Client: What stands out at this site on thiamine pyrophosphokinase from Cytophagales?

Consultant: A phenylalanine on a target strand, flanked by helices, whose backbone pairs with the second strand of our 68-residue minibinder. All structures and outcomes here come from computation, with nothing measured experimentally.

Client: The target sequence is: MSSHHFVKEQQEPALLLLDTAQLSYEQIAPLLEWVPTVLVAEPMVERVLSWGIKIDVILATREYQKAHFNLLEEQYPLRFLTCPSGDYLQEGLQYLIATKHTAVNIIGYDHRHVFALEATLDLINVVIFDGPIRYFPVREKTFKKWFPQSSIQLHAPDETLIEMKTDTDSQFIKVTHATFVEAEEGTITFQAMQPFWIGEMIGDGNSQP

The starting binder is: MPLRPLVIVTINRGGKQYEKAFLIAPDEDPLALEVPGLEDDDIATVRVFDADEGKTGTVAEYRARLRR

Structure prediction before any mutation:
Amino acid sequence: MSSHHFVKEQQEPALLLLDTAQLSYEQIAPLLEWVPTVLVAEPMVERVLSWGIKIDVILATREYQKAHFNLLEEQYPLRFLTCPSGDYLQEGLQYLIATKHTAVNIIGYDHRHVFALEATLDLINVVIFDGPIRYFPVREKTFKKWFPQSSIQLHAPDETLIEMKTDTDSQFIKVTHATFVEAEEGTITFQAMQPFWIGEMIGDGNSQP
Amino acid sequence: MPLRPLVIVTINRGGKQYEKAFLIAPDEDPLALEVPGLEDDDIATVRVFDADEGKTGTVAEYRARLRR
Repeated sequence: MSSHHFVKEQQEPALLLLDTAQLSYEQIAPLLEWVPTVLVAEPMVERVLSWGIKIDVILATREYQKAHFNLLEEQYPLRFLTCPSGDYLQEGLQYLIATKHTAVNIIGYDHRHVFALEATLDLINVVIFDGPIRYFPVREKTFKKWFPQSSIQLHAPDETLIEMKTDTDSQFIKVTHATFVEAEEGTITFQAMQPFWIGEMIGDGNSQP
Repeated sequence: MPLRPLVIVTINRGGKQYEKAFLIAPDEDPLALEVPGLEDDDIATVRVFDADEGKTGTVAEYRARLRR
């Protein structure tokens, strides 16, 4: 396959809205700038529609679909994805993989459960938002980025050893279930022998997905 | 994580097309799907995503086939 259309359509991360209760529209709006495919879990549809944005896929039970067939007309083009057990995360991820998406931003997922996504990360790049904190995986053992003055969460299985390097210092951090490090403004390198996740508050100068 | 086939059902009602998607088991028959909210005069096309062609018929015809 050499179609330019596949490359373009797969480059923008999809947006999967599982739970928007902890975020305002203003906080989510930057994720909509390049017109991603938008998937919304059944419980959040009313709220997302009130924002006036286009929904591409509603993840919904059969009962919801029977009661809301008119949404297919009112929000055309719109697709329902049937979720018989209400497992919106797994159905949404499978759909995105099957439709050749390479990346997704997931809104409203508990970061403590990200290790269950390990096999999924082989198939699709995942960033999650647990309330106002954006979490992304580091799978290649090292990560280097400029950070504003901020608090950064290091999230990994307990006892994971992560090296934090700045221009002037190097230290090892043994992760617990709630490990935060303070960044002075500047470039930081994080290294570990195992995969880990980094959490950053939205709006700390690095709010892009 | 086993990947599941994605089935697209396109419903033509009153000249407009609507879509519903289903993730099914690999050995599950797409034509045996119970599609919510169908009316007897709807025309439905059932296909596996990325398949070249699907099966088309009225919902009444589709349901009659399942009873056989």

Consultant: That phenylalanine is Phe80. Every residue we discuss below position 60 is the binder's, and every one above is the target's. Each candidate is compared with the template, the best design so far.

Client: Take Pro2 to Lys, Ala44 to Val, Phe49 to Tyr and Lys55 to Tyr. Pro2's backbone bonds to Gln94, Phe49 rests on Thr99, and the others have no steady partner. Is predicted binding preserved, improved or reduced?

Consultant: Improved, so all four enter the template. Lys2 keeps the backbone bond, Tyr49 reaches Ala98 as well as Thr99, and Met1 gains Leu123. Broader coverage may help, but no single change can take the credit.

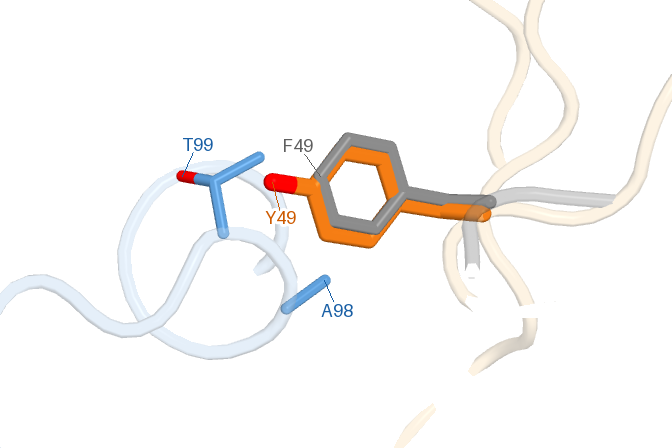
Phe49 to Tyr beside Ala98 and Thr99, with the old side chain gray, the new one orange and target residues blue. In every panel, a dashed line is a polar contact in that particular model; the text goes by what most predictions agree on, which may be fewer bonds.

Client: Leu6, on the first strand, lies against Tyr95 and Ala98. Is Leu6 to Asn a tighter or looser binder in the model?

Consultant: Far looser, and the template stays. No reliable bound arrangement emerges. A polar amide is probably a poor substitute for leucine against this nonpolar patch.

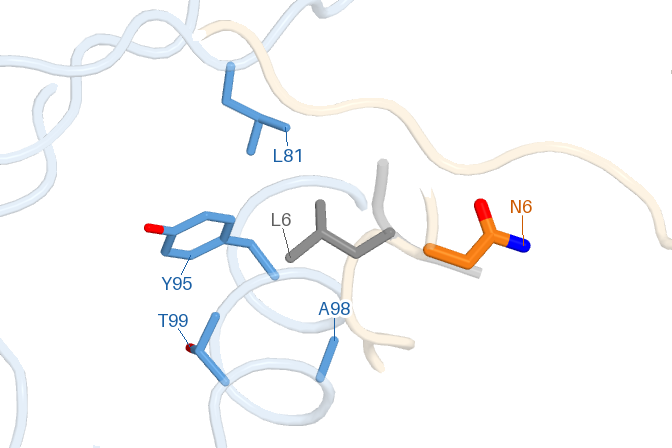
Leu6 to Asn, laid onto the earlier pose, near Leu81, Tyr95, Ala98 and Thr99.

Client: Lys20, on the second strand, hydrogen-bonds to Gln65 and touches Phe69 and Phe80. Should Lys20 to Thr engage the target more strongly?

Consultant: Yes, more strongly by prediction, and it joins the template. Thr20 keeps only Phe80, while Ala21 gains a backbone hydrogen bond to Thr82. Threonine's branched side chain favors strands, so it may steady the pairing.

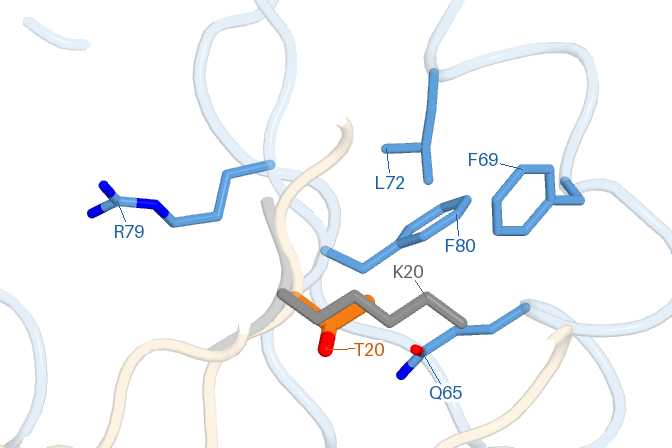
Lys20 to Thr among Gln65, Phe69, Leu72, Arg79 and Phe80.

Client: Consider Arg4 to Ala, Glu19 to Pro, Leu33 to His and Glu34 to Arg. Arg4 forms a salt bridge with Glu91 and a backbone bond to Gln94. Glu19 bridges to Arg79 and pairs with Phe80's backbone. Leu33 grazes Arg62, which Glu34's backbone binds. Weaker or stronger?

Consultant: Predicted to be much weaker, so none is kept. The model cannot place the binder confidently. Proline lacks the amide hydrogen used in strand pairing, making it a suspect, though both salt-bridging side chains also disappear.

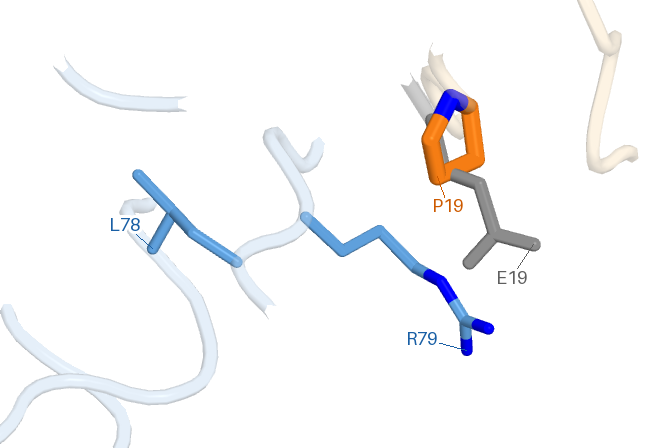
Glu19 to Pro beside Leu78 and Arg79.

Client: Ala51 sits in a loop with no lasting target contact. Is Ala51 to Pro predicted to strengthen or weaken binding?

Consultant: Neither, and the template stands. Pro51 also stays clear of the target, and the loop apparently tolerates its rigid ring.

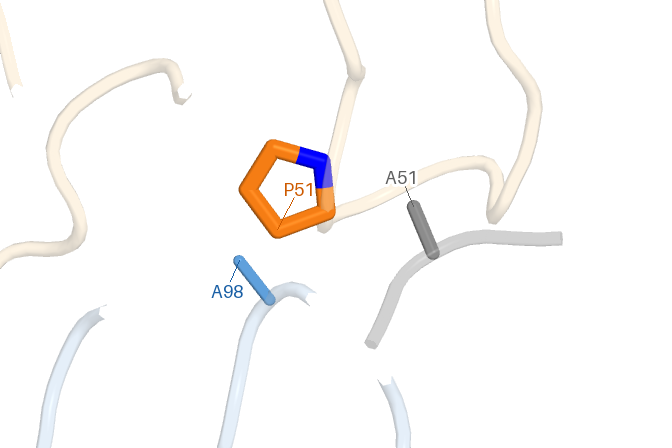
Ala51 to Pro near Ala98, with the old binder laid onto the new pose.

Client: Back to the leucine against Tyr95 and Ala98. Does Leu6 to Tyr leave binding unchanged?

Consultant: No, predicted binding falls sharply, so leucine stays. Tyr6 retains both partners and adds Thr99, and Arg4 gains a hydrogen bond to Gln94, but Met1 loses Leu123. Taken with asparagine, this suggests the spot needs a nonpolar side chain of moderate size.

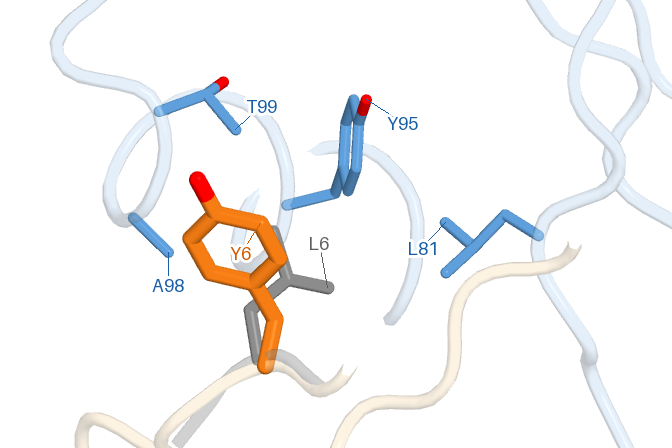
Leu6 to Tyr near Leu81, Tyr95, Ala98 and Thr99.

Client: Try Arg4 to Lys, Ile8 to Leu, Tyr18 to Phe and Glu19 to Ser. Arg4 bridges to Glu91, and Ile8 and Glu19 meet Arg79. Tyr18 lies across Phe69, Leu72 and Glu73, hydrogen-bonding to the last. Is binding preserved, improved or reduced?

Consultant: Preserved in the model, with no update to the template. Lys4 keeps the salt bridge, Leu8 only brushes Arg79, and Phe18 covers the same surface without the hydrogen bond. Ser19 keeps the backbone pairing and hydrogen-bonds to Arg79. In this combination, the hydroxyl at 18 and charge at 19 seem dispensable.

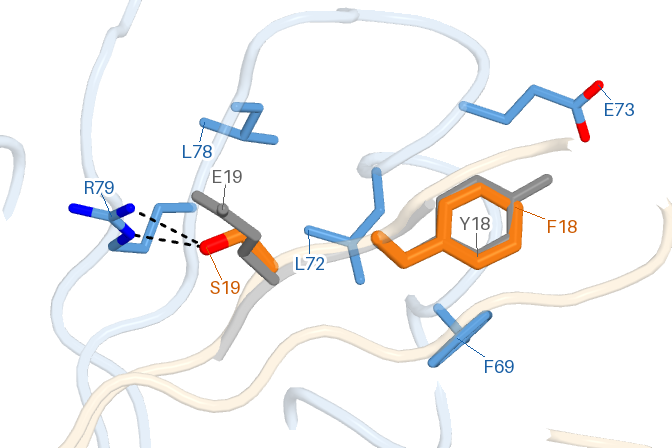
Glu19 to Ser and Tyr18 to Phe, with Phe69, Leu72, Glu73, Leu78 and Arg79.

Client: What about Arg4 to Asp, Glu19 to Lys, Thr20 to Gly and Leu23 to Pro? The first two bridge to Glu91 and Arg79, Thr20 touches Phe80, and Leu23 meets Leu81, Glu91 and Gln94. Tighter or looser?

Consultant: Far looser by prediction, and all are dropped. No dependable complex appears. The reversed charges would face like charges, while glycine and proline both tend to destabilize strands. Any of these could contribute.

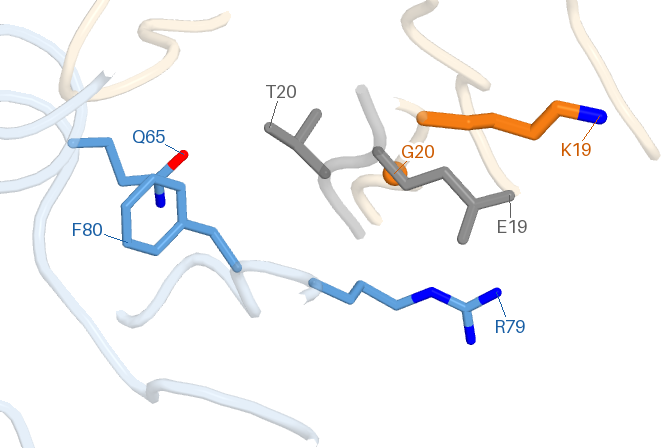
Glu19 to Lys and Thr20 to Gly, laid onto the earlier pose, near Gln65, Arg79 and Phe80.

Client: Now Glu19 to Ala, Phe22 to Ile, Leu23 to Phe and Tyr49 to Phe. The old residues contact Arg79 and Phe80, Thr82, the patch around Leu81, and Thr99, respectively. Will this engage the target more strongly?

Consultant: No, it is expected to bind far less strongly, and the template holds. Ala19 keeps its backbone pairing but loses Arg79. Ile22 still meets Thr82, Phe49 touches Ala98 and Thr99, and Phe23 trades Glu91 for Tyr95 and Ala98. The backbone bonds from Lys2 and Arg4 to Gln94, and from Glu34 to Arg62, vanish. The larger ring at 23 may displace the binder, though its effect isn't isolated.

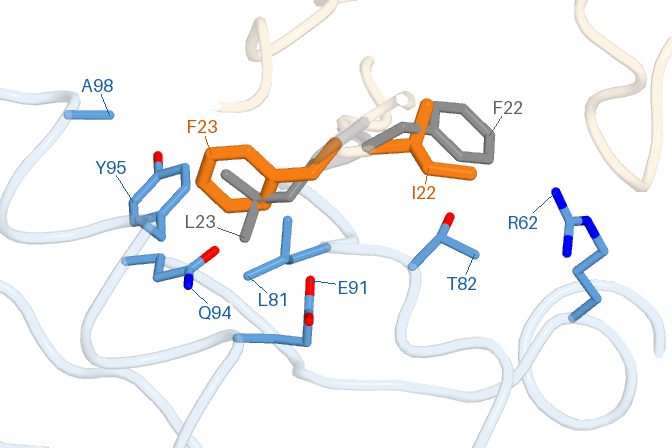
Leu23 to Phe and Phe22 to Ile, with Arg62, Leu81, Thr82, Glu91, Gln94, Tyr95 and Ala98.

Client: Asp41, on the third strand, has no regular partner on the target. Weaker or stronger with Asp41 to Gly?

Consultant: Neither, as modelled, so it isn't adopted. Gly41 also stays off the interface. Thr20 gains a hydrogen bond to Thr82, while Ile11 loses Phe69, Ala21 loses Arg79 and Tyr18 loses its bond to Glu73, with little net effect.

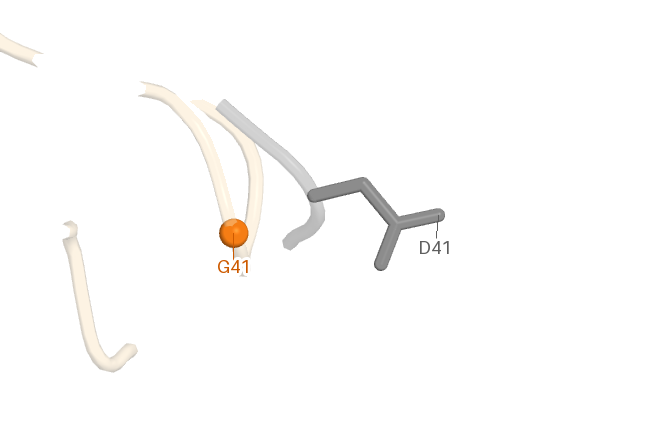
Asp41 to Gly, with no target residue close enough to draw.

Client: Take Lys2 to Glu, Thr20 to Leu, Glu53 to Asp and Tyr55 to Lys. Lys2's backbone binds Gln94, Thr20 touches Phe80, and the other two have no steady contact. Is this predicted to strengthen or weaken binding?

Consultant: Neither, and we keep the template. Glu2 retains the backbone bond, Leu20 skims Phe80 and its neighbors, Asp53 grazes Lys100, and Lys55 stays free. Ala21's added bond to Thr82 goes, as do Tyr49's contact with Thr99 and Asp50's salt bridge to Lys100. Threonine therefore doesn't seem the only workable choice at 20.

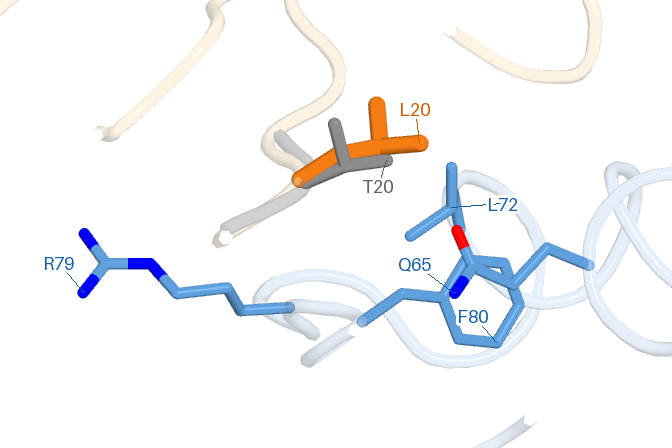
Thr20 to Leu among Gln65, Leu72, Arg79 and Phe80.

Client: Consider Met1 to Glu, Arg13 to Asn, Ala21 to Ser and Leu33 to Phe. Met1 lies on Gln94, Ile97, Thr120 and Leu123, Arg13 touches Phe69, and Leu33 grazes Arg62. Ala21 meets Arg79 and Leu81 and pairs with the backbones of Phe80 and Thr82. Is binding unchanged?

Consultant: No, computed binding drops steeply, so none carries forward. Glu1 only skims Gln90 and Gln94, Asn13 leaves Phe69, and Phe33 still grazes Arg62. Ser21 keeps the pairing and adds a bond to Phe80's backbone but loses Leu81. Ile11 and Tyr18 lose contacts too, and Arg47 comes close to the like-charged Arg79. Reduced nonpolar contact is a plausible shared cause.

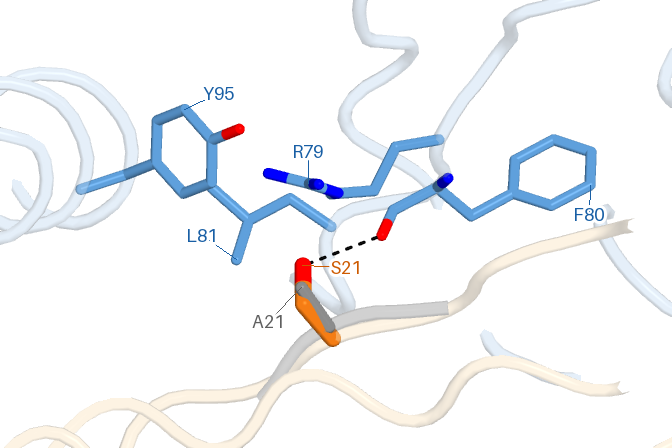
Ala21 to Ser beside Arg79, Phe80, Leu81 and Tyr95.

Client: Thr58 is a loop residue with no consistent target contact. With Thr58 to Pro, is binding preserved, improved or reduced?

Consultant: Improved, by prediction, and this becomes the template. Pro58 has no steady partner either. Leu23 gains Tyr95 and Tyr55 gains Ala98, while Tyr49 loses Thr99 and Asp50 loses Lys100. Proline may stiffen the loop, but the contacts don't clearly explain the gain.

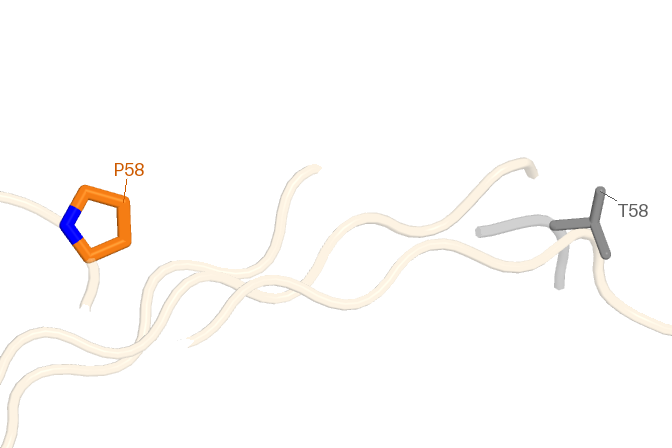
Thr58 to Pro, with the old binder laid onto the new pose and no target residue close enough to draw.

Client: Gln17, on the second strand, just brushes Tyr76. Is Gln17 to Glu tighter or looser?

Consultant: Neither; predicted affinity matches the template, which stays. Glu17 brushes Tyr76 too, and Arg4 adds a hydrogen bond to Gln94. The new charge is probably too peripheral to matter.

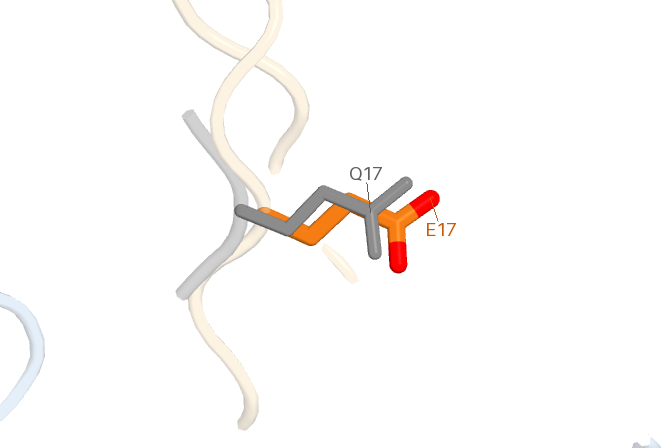
Gln17 to Glu, with no target residue close enough to draw.

Client: Try Met1 to Arg, Lys16 to His, Glu19 to Gln and Pro36 to Thr. Met1 touches Gln94, Thr120 and Leu123, Lys16 and Glu19 bridge to Glu73 and Arg79, and Pro36 rests on Arg62, Gln65 and Lys66. Will this engage the target more strongly?

Consultant: No, less strongly in the model, so it is set aside. Arg1 has no steady contact, His16 only grazes Glu73, and Thr36 keeps just Lys66. Gln19 retains the pairing and hydrogen-bonds to Arg79. Arg4 loses its backbone bond, and Ile11 and Arg13 leave Phe69. Since serine was tolerated at 19 in another combination, the other losses may matter more.

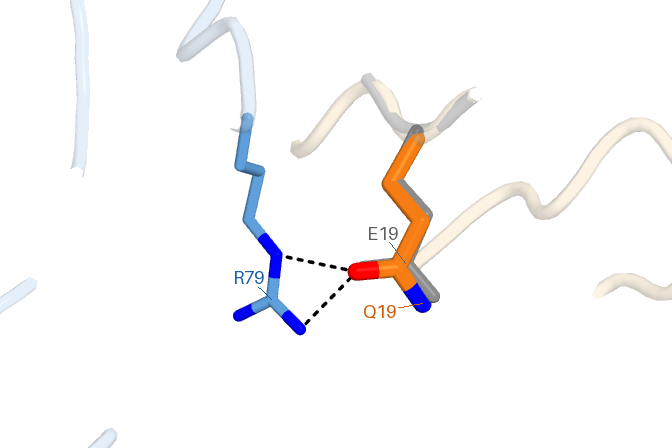
Glu19 to Gln beside Arg79.

Client: Arg4 bridges to Glu91, and its backbone binds Gln94. Weaker or stronger with Arg4 to Leu?

Consultant: Predicted weaker, so arginine stays. Leu4 keeps the backbone bond and leans on Gln94 but cannot form the salt bridge. Thr20 and Phe22 gain contacts, while Leu23 loses Tyr95 and Tyr55 loses Ala98. Together with the tolerated lysine, this points to a preference for positive charge.

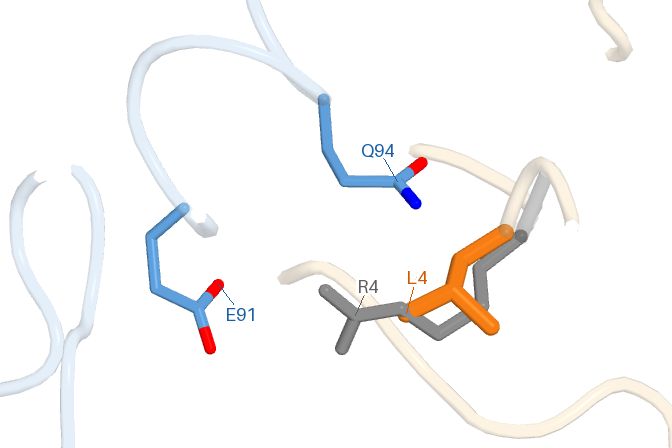
Arg4 to Leu beside Glu91 and Gln94.

Client: Which design is best overall?

Consultant: The one combining Pro2 to Lys, Lys20 to Thr, Ala44 to Val, Phe49 to Tyr, Lys55 to Tyr and Thr58 to Pro. It is predicted to bind far better than the start, with a confidently modelled interface.

Its sequence is: MKLRPLVIVTINRGGKQYETAFLIAPDEDPLALEVPGLEDDDIVTVRVYDADEGYTGPVAEYRARLRR

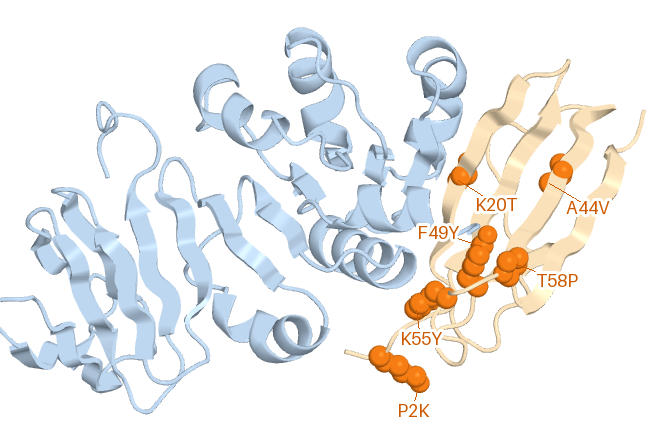
The whole final complex, with the target pale blue, the binder pale orange and side chains that differ from the start as orange spheres.

Client: So what does this target want from a binder?

Consultant: The predictions favor an intact strand at binder positions 19 to 21, paired with the target's Phe80 and Thr82, with threonine preferred over lysine at 20. Single changes support leucine at 6 against Tyr95 and Ala98, a positive side chain at 4 for Glu91, and proline at 58, away from the interface.

Grouped changes more tentatively favor an aromatic ring at 18 by Phe69, a hydrogen-bond acceptor at 19 for Arg79, alanine at 21 and leucine at 23 by Leu81, and methionine at 1 toward Leu123. The predictions argue against polar or bulky residues at 6 and, less certainly, against proline or glycine in the pairing strand and like charges facing Glu91 or Arg79.